Designing a minibinder for a dehydrogenase-like protein

A methionine juts from a helix of our target, a 3-hydroxyisobutyrate dehydrogenase-like NAD-binding domain-containing protein, offering a greasy patch beside the edge of a sheet.

The target sequence: MAGGLADDLERVRPTLSRMGATLIHTGAVGSAHAMKALNNYVYAAGLLAASEAMLIAQGMDLDPAIFTQVLNASSGRNVATETKLAQFIVPRTFNGGFALALMAKDLRTADNLQQLSGVPAPQLSLCTGLWQRALQALPAAADNTEIYRYLETRHDVG

The starting binder, 76 residues long: GIPLDLEMILFARIKKKDEDGKEEYSQDYEVEVDDEDEAEDAVDNLKDKQEEFVAKYGDDDDDDDIEVKFTVLVSV

Here is the predicted structure of the unmutated complex.
Amino acid sequence: MAGGLADDLERVRPTLSRMGATLIHTGAVGSAHAMKALNNYVYAAGLLAASEAMLIAQGMDLDPAIFTQVLNASSGRNVATETKLAQFIVPRTFNGGFALALMAKDLRTADNLQQLSGVPAPQLSLCTGLWQRALQALPAAADNTEIYRYLETRHDVG
Amino acid sequence: GIPLDLEMILFARIKKKDEDGKEEYSQDYEVEVDDEDEAEDAVDNLKDKQEEFVAKYGDDDDDDDIEVKFTVLVSV
């Protein structure tokens, strides 16, 4: 009778070895999905920050390509500044390959972890709400980098 | 195959470095898998994505500056 994590790991080890993967055991049931959701929150928040900074930079007549170089050479760098600004946002192609709807779903998962953990995360709450509003305002097939377009339209409240 | 008793999430980052060794282009992928067959399918699909990346960003048939990193999260 095979059972438990060790047996299942040995069943998949040949596949993981073939691809040269780094394996991280995250813990009990649900922990991998929790860490994935929290990871995607960190990415999504980083993309929001980079997008807002770029919009402000453009409003100051700063060159977007140069600003991207500054971010990536400095402590402001993150996955979004390294992989999304120059490839998909500055050239305005917005085809990064991960759906905005999927990002919004992951953010809701991460947001629910506040209740499950008892740990309030105000920035996560704001991020989740903003991405949900973007999901409602953009076409259903929108790419996650189109959060930039959502922010660019400046939704008035009054 | 037989369903796994664990959760498995595959991450892949495919990247290209410039002449100075700095990252120039990259793409991130993630996929959740529930069994061995899905894991094999995910690996094959990620290899296809790597080929697409090489076709788009590969120059002068020199692929040494393109690398793939795979990370797998596993929980029980």

Every structure and binding outcome here is computed, and none is measured. Each variant is compared with the parent sequence, meaning the best design so far.

Does swapping binder leucine 10 to phenylalanine and glutamate 32 to tyrosine hurt or help binding? Neither, in the prediction, so the parent sequence stays. Phe10 reaches target Leu16 as well as Met19, while Tyr32 gives up a salt bridge to target Lys36 and a hydrogen bond to His33. Gain and loss may cancel.

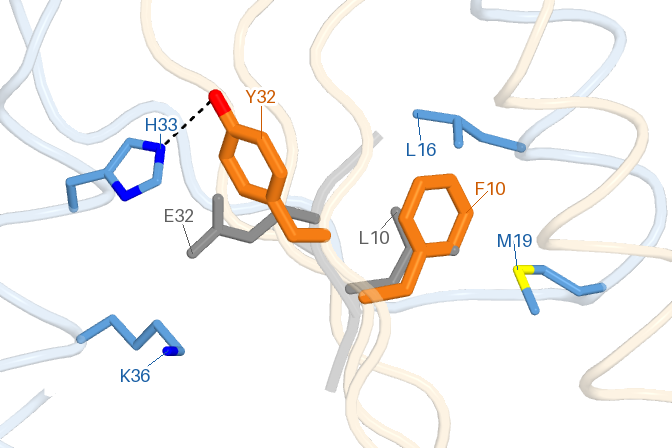
Leucine 10 to phenylalanine and glutamate 32 to tyrosine, old side chains gray and new orange, with target Leu16, Met19, His33 and Lys36 in blue. Each close-up shows one of several predicted models, with close polar atoms joined by dashes; some don't hold up in repeat predictions, and the text doesn't count them.

If we change valine 54 to isoleucine, would you call the binder stronger or weaker? Neither; predicted binding is comparable, and valine stays. Neither side chain makes lasting contact with the target from this helix position.

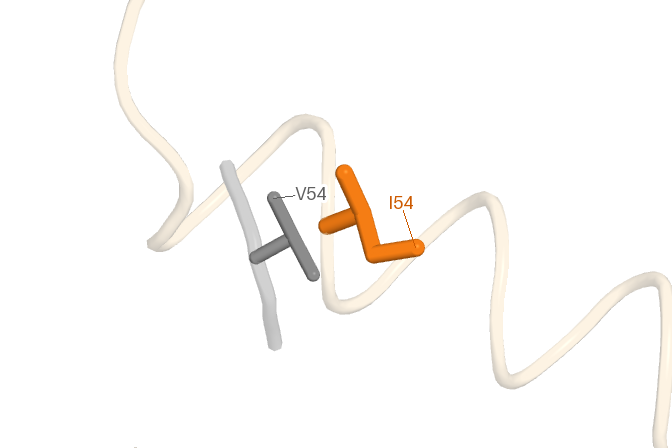
Valine 54 to isoleucine, with no target residue nearby.

Do phenylalanine 11 to arginine, arginine 13 to lysine and valine 72 to isoleucine compromise binding? Yes, predicted binding suffers, and we drop the variant. It cannot be placed reliably, so these strand positions have no new contacts to read. One possible cost is losing the ring that lies against target Lys36.

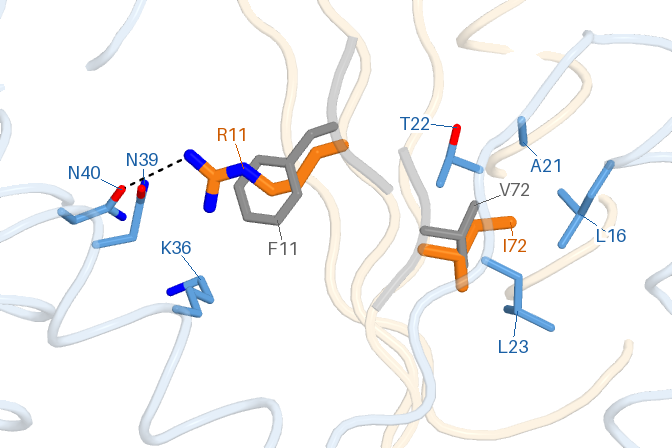
Valine 72 to isoleucine and phenylalanine 11 to arginine, with target Leu16, Thr22 and Lys36.

Would phenylalanine 11 to asparagine, with glutamine 27 to asparagine, hurt or help? It is predicted to hurt, and the placement is again uncertain. Binder Gln27 only grazes target Gly96, and both discarded variants remove Phe11, so suspicion falls on that ring, though neither isolates it.

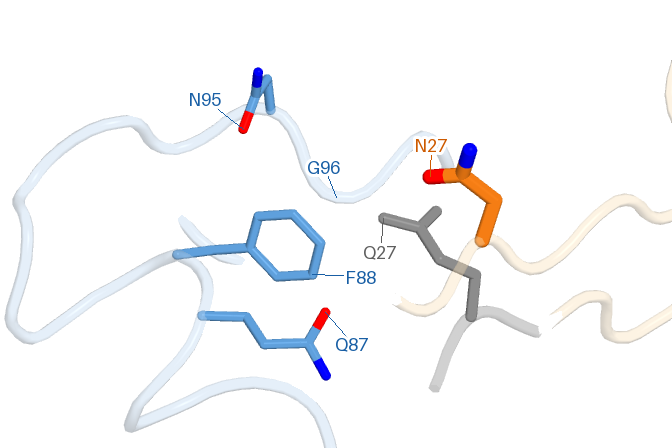
Glutamine 27 to asparagine, near target Gln87 and Gly96.

Take aspartate 28 to glutamate, glutamate 30 to glutamine and valine 72 to alanine: stronger or weaker? Stronger, as modelled, and this becomes the parent sequence. On the binder's second strand, the longer Glu28 reaches target Lys84 for a new salt bridge. Gln30 loses a bridge to target Lys36, but keeps the hydrogen bond to Asn40 and removes a negative charge near Asp106. Ala72 preserves backbone pairing with the target's sheet. Better charge matching may explain the gain.

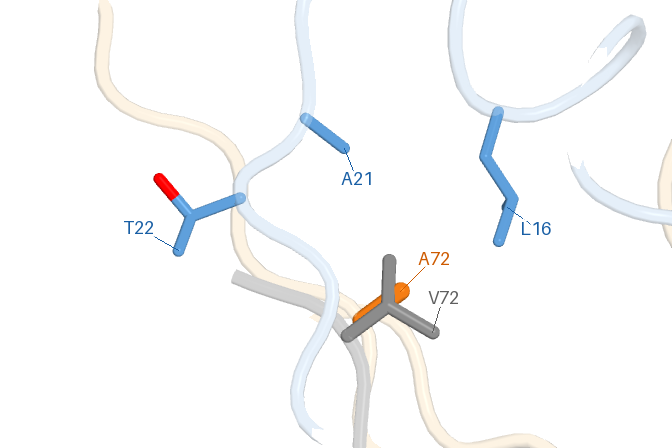
Valine 72 to alanine, beside target Leu16, Ala21 and Thr22.

Is binding compromised by methionine 8 to leucine and valine 76 to asparagine? No, predicted binding strengthens, and both swaps carry forward. Strand position 8 shifts its packing from target Val12 to Leu16. At the binder's tip, Asn76 keeps the backbone bonds to target Gly27 and Val29 and adds a hydrogen bond to His25, which valine's side chain cannot make.

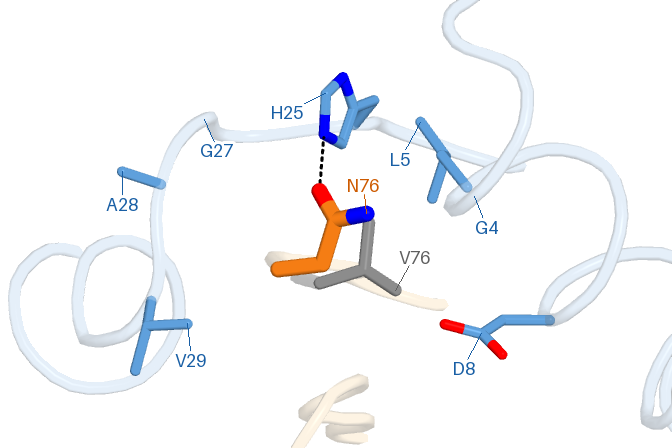
Valine 76 to asparagine, among target Leu5, His25, Gly27 and Val29.

Do glutamate 28 to arginine, glutamate 36 to arginine and valine 43 to alanine help or hurt? They hurt computed binding and are set aside. Arg28 faces target Lys84 with a like charge, and Arg36 scarcely meets target Arg11, where glutamate had packed. On the binder's helix, little Ala43 retains target Met19 but loses Thr15 and Arg18. Any of these could contribute.

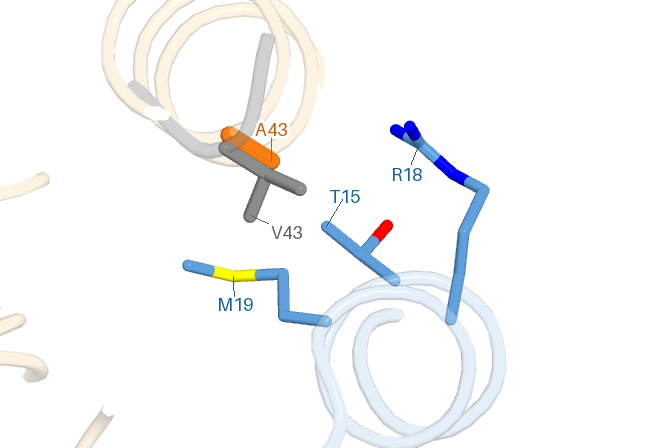
Valine 43 to alanine, facing target Thr15, Arg18 and Met19.

With lysine 22 to phenylalanine and lysine 47 to leucine, is the binder stronger or weaker? Stronger, by prediction, and we keep both. Helix position 47 trades a hydrogen bond to the backbone of target Arg18 for packing against Met19, a natural partner for leucine. Loop position 22 has no settled contact before or after, so leucine seems the likelier contributor.

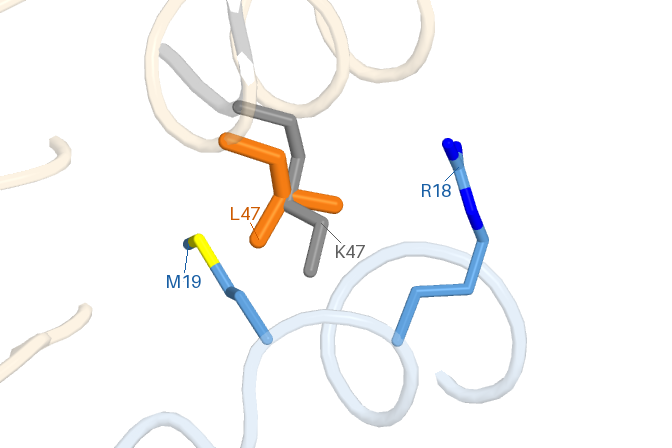
Lysine 47 to leucine, beside target Arg18 and Met19.

Will serine 26 to tyrosine, phenylalanine 70 to isoleucine and asparagine 76 to tryptophan compromise binding? Yes, severely in the prediction, so the parent sequence stands. Tyr26 and Trp76 lie against the target but forfeit hydrogen bonds to its Gln87 and His25, respectively. Ile70 keeps the same partners, though it may cover target Met19 less well than a ring.

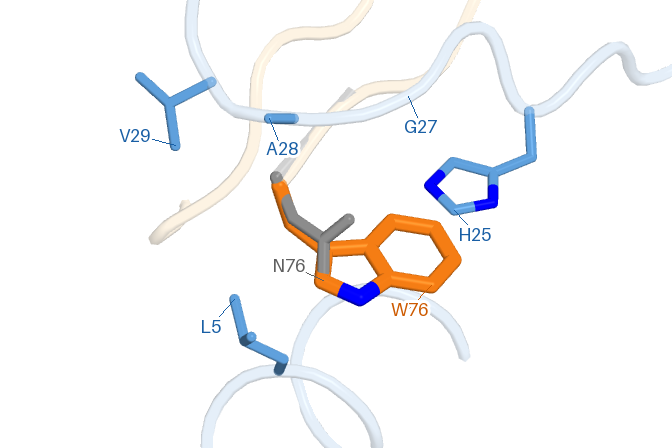
Asparagine 76 to tryptophan, with target Leu5, His25 and Val29.

Does aspartate 60 to asparagine hurt or help? Neither, as computed, and we leave it behind. This binder loop position has no stable hold on the target, whether charged or neutral.

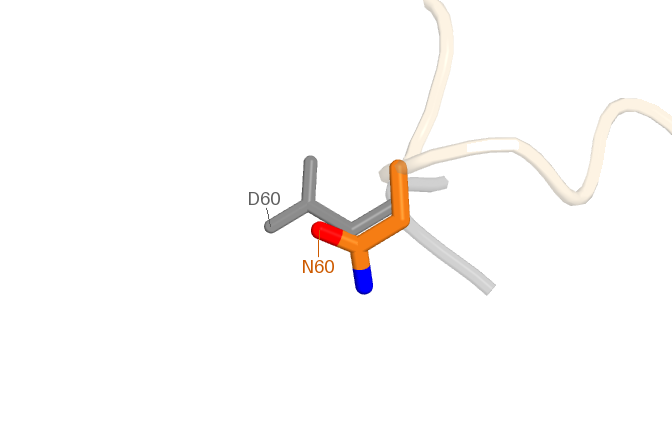
Aspartate 60 to asparagine, with no target residue close enough to draw.

Would glutamate 23 to asparagine and phenylalanine 70 to methionine give a stronger or weaker binder? Far weaker, the model says, and neither is kept. Loop position 23 loses its packing against target Thr83, and the binder's opening loop sheds contacts. Met70 still touches target Met19 and Ala21, so its contacts do not explain the fall, yet both variants lacking Phe70 fare very poorly.

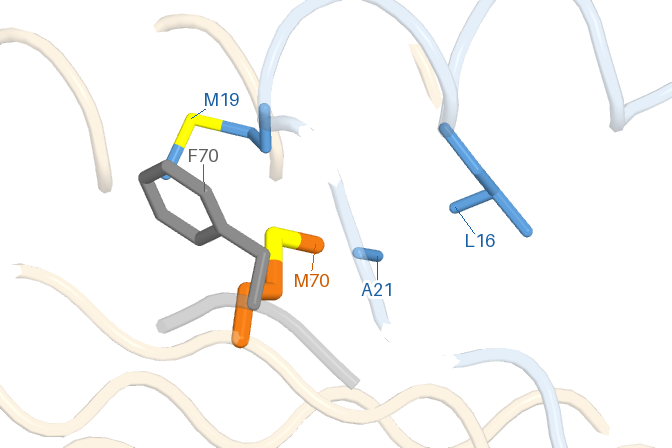
Phenylalanine 70 to methionine, with target Leu16, Met19 and Ala21.

Do glutamate 7 to histidine and leucine 46 to glutamate compromise binding? Yes, predicted binding falls steeply, and the variant is dropped. No trustworthy complex emerges. In the parent sequence, Glu7 on the first strand hydrogen-bonds to target His33 and the backbone of Gly30, a fit histidine may not reproduce. Glu46 could also put a charge near the target's greasy Met19.

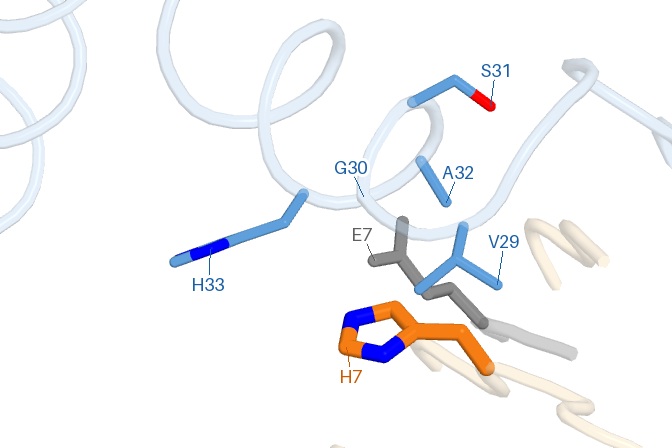
Glutamate 7 to histidine, beside target Val29 through His33.

What about glutamate 7 to asparagine with valine 74 to glutamate: help or harm? Great harm is predicted, with no dependable placement, so we keep neither. Asparagine is shorter than Glu7 and uncharged, while Glu74 puts a carboxylate where valine nestles against target Leu9 and Leu23. Either might be enough.

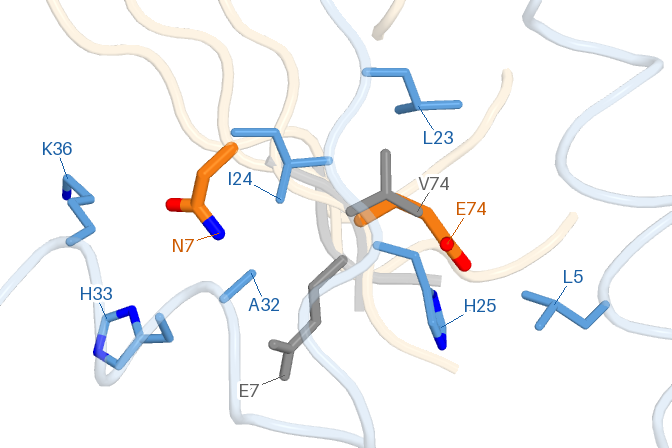
Valine 74 to glutamate and glutamate 7 to asparagine, with target Leu23, Ile24 and His33.

If we swap glutamate 23 to valine alone, is the result stronger or weaker? Stronger in the model, giving a new parent sequence. This loop residue moves from target Thr83 to Glu82, while binder Ser26 takes up Thr83. A neutral side chain plausibly sits more comfortably beside the acidic Glu82.

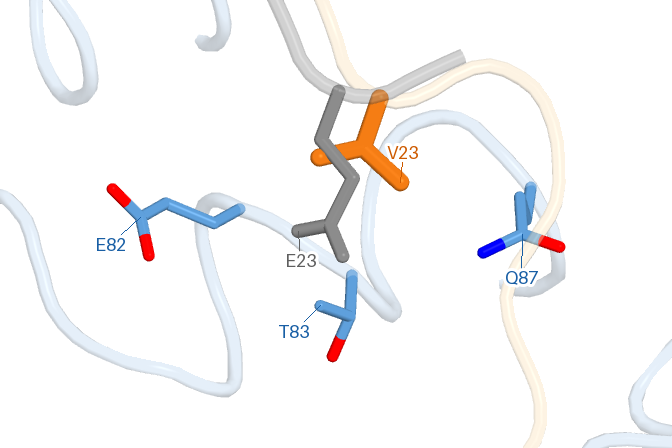
Glutamate 23 to valine, near target Glu82, Thr83 and Gln87.

Do glutamate 24 to aspartate, glutamate 36 to tryptophan and glutamate 40 to arginine compromise binding? No, predicted binding is about the same, and the parent sequence stays. The binder's helix loses salt bridges to target Arg11 and Arg18, perhaps offset by Trp36 settling against target Val12. Position 24 only skims target Gln87 either way.

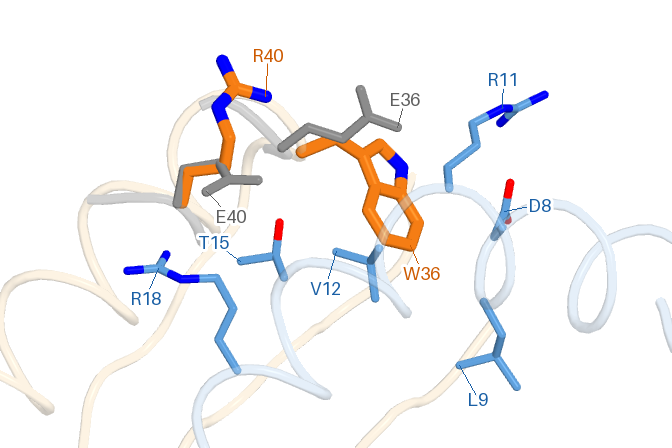
Glutamate 36 to tryptophan and glutamate 40 to arginine, facing target Arg11, Val12, Thr15 and Arg18.

Do aspartate 5 to asparagine, leucine 6 to glycine and glutamate 36 to threonine hurt or help? They help predicted binding, and all are kept. In the binder's opening loop, Asn5 and Gly6 make backbone hydrogen bonds to target Asp8, perhaps because a like charge is gone and glycine bends readily. Binder Glu7 gains bonds to the backbone of target Ser31 and Ala32, while Thr36 surrenders the bridge to target Arg11.

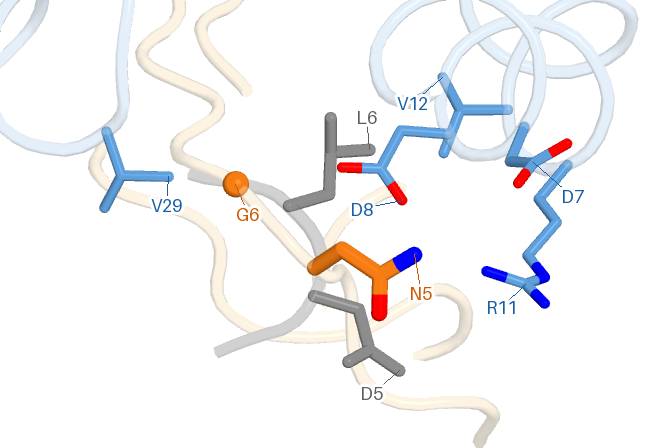
Aspartate 5 to asparagine and leucine 6 to glycine, near target Asp8 and Arg11.

This variant is the best overall, with a confidently modelled interface and far better predicted binding than the start.

Its sequence: GIPLNGELILFARIKKKDEDGFVEYSQEYQVEVDDTDEAEDAVDNLLDKQEEFVAKYGDDDDDDDIEVKFTALVSN

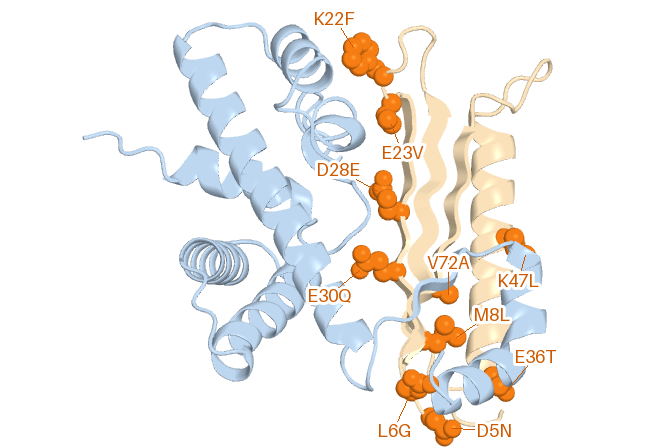
The final complex, target pale blue and binder pale orange, with side chains changed from the start as orange spheres.

So what does this target want? The predictions favor a binder whose residues 70 to 76 pair, backbone to backbone, with the target's sheet edge and the loop beyond. Along that stretch they favor aromatic Phe70, nonpolar Val74 and polar Asn76, with alanine sufficient at 72. Binder Val43, Leu46 and Leu47 join Phe70 around target Met19. Nearby, binder Glu7 supplies a carboxylate for target Gly30 through His33, and Phe11 a ring for target Lys36.

Around this core, the predictions favor an acid at binder position 28, neutral residues at 5, 23 and 30 near the target's acids, and a flexible glycine at 6. They argue against replacing Glu7, Phe11 or Phe70, putting charge on the greasy patch, facing target Lys84 with arginine, or trading hydrogen bonds at binder positions 26 and 76 for bulk. Because most swaps come in groups, these preferences for individual positions remain inferences.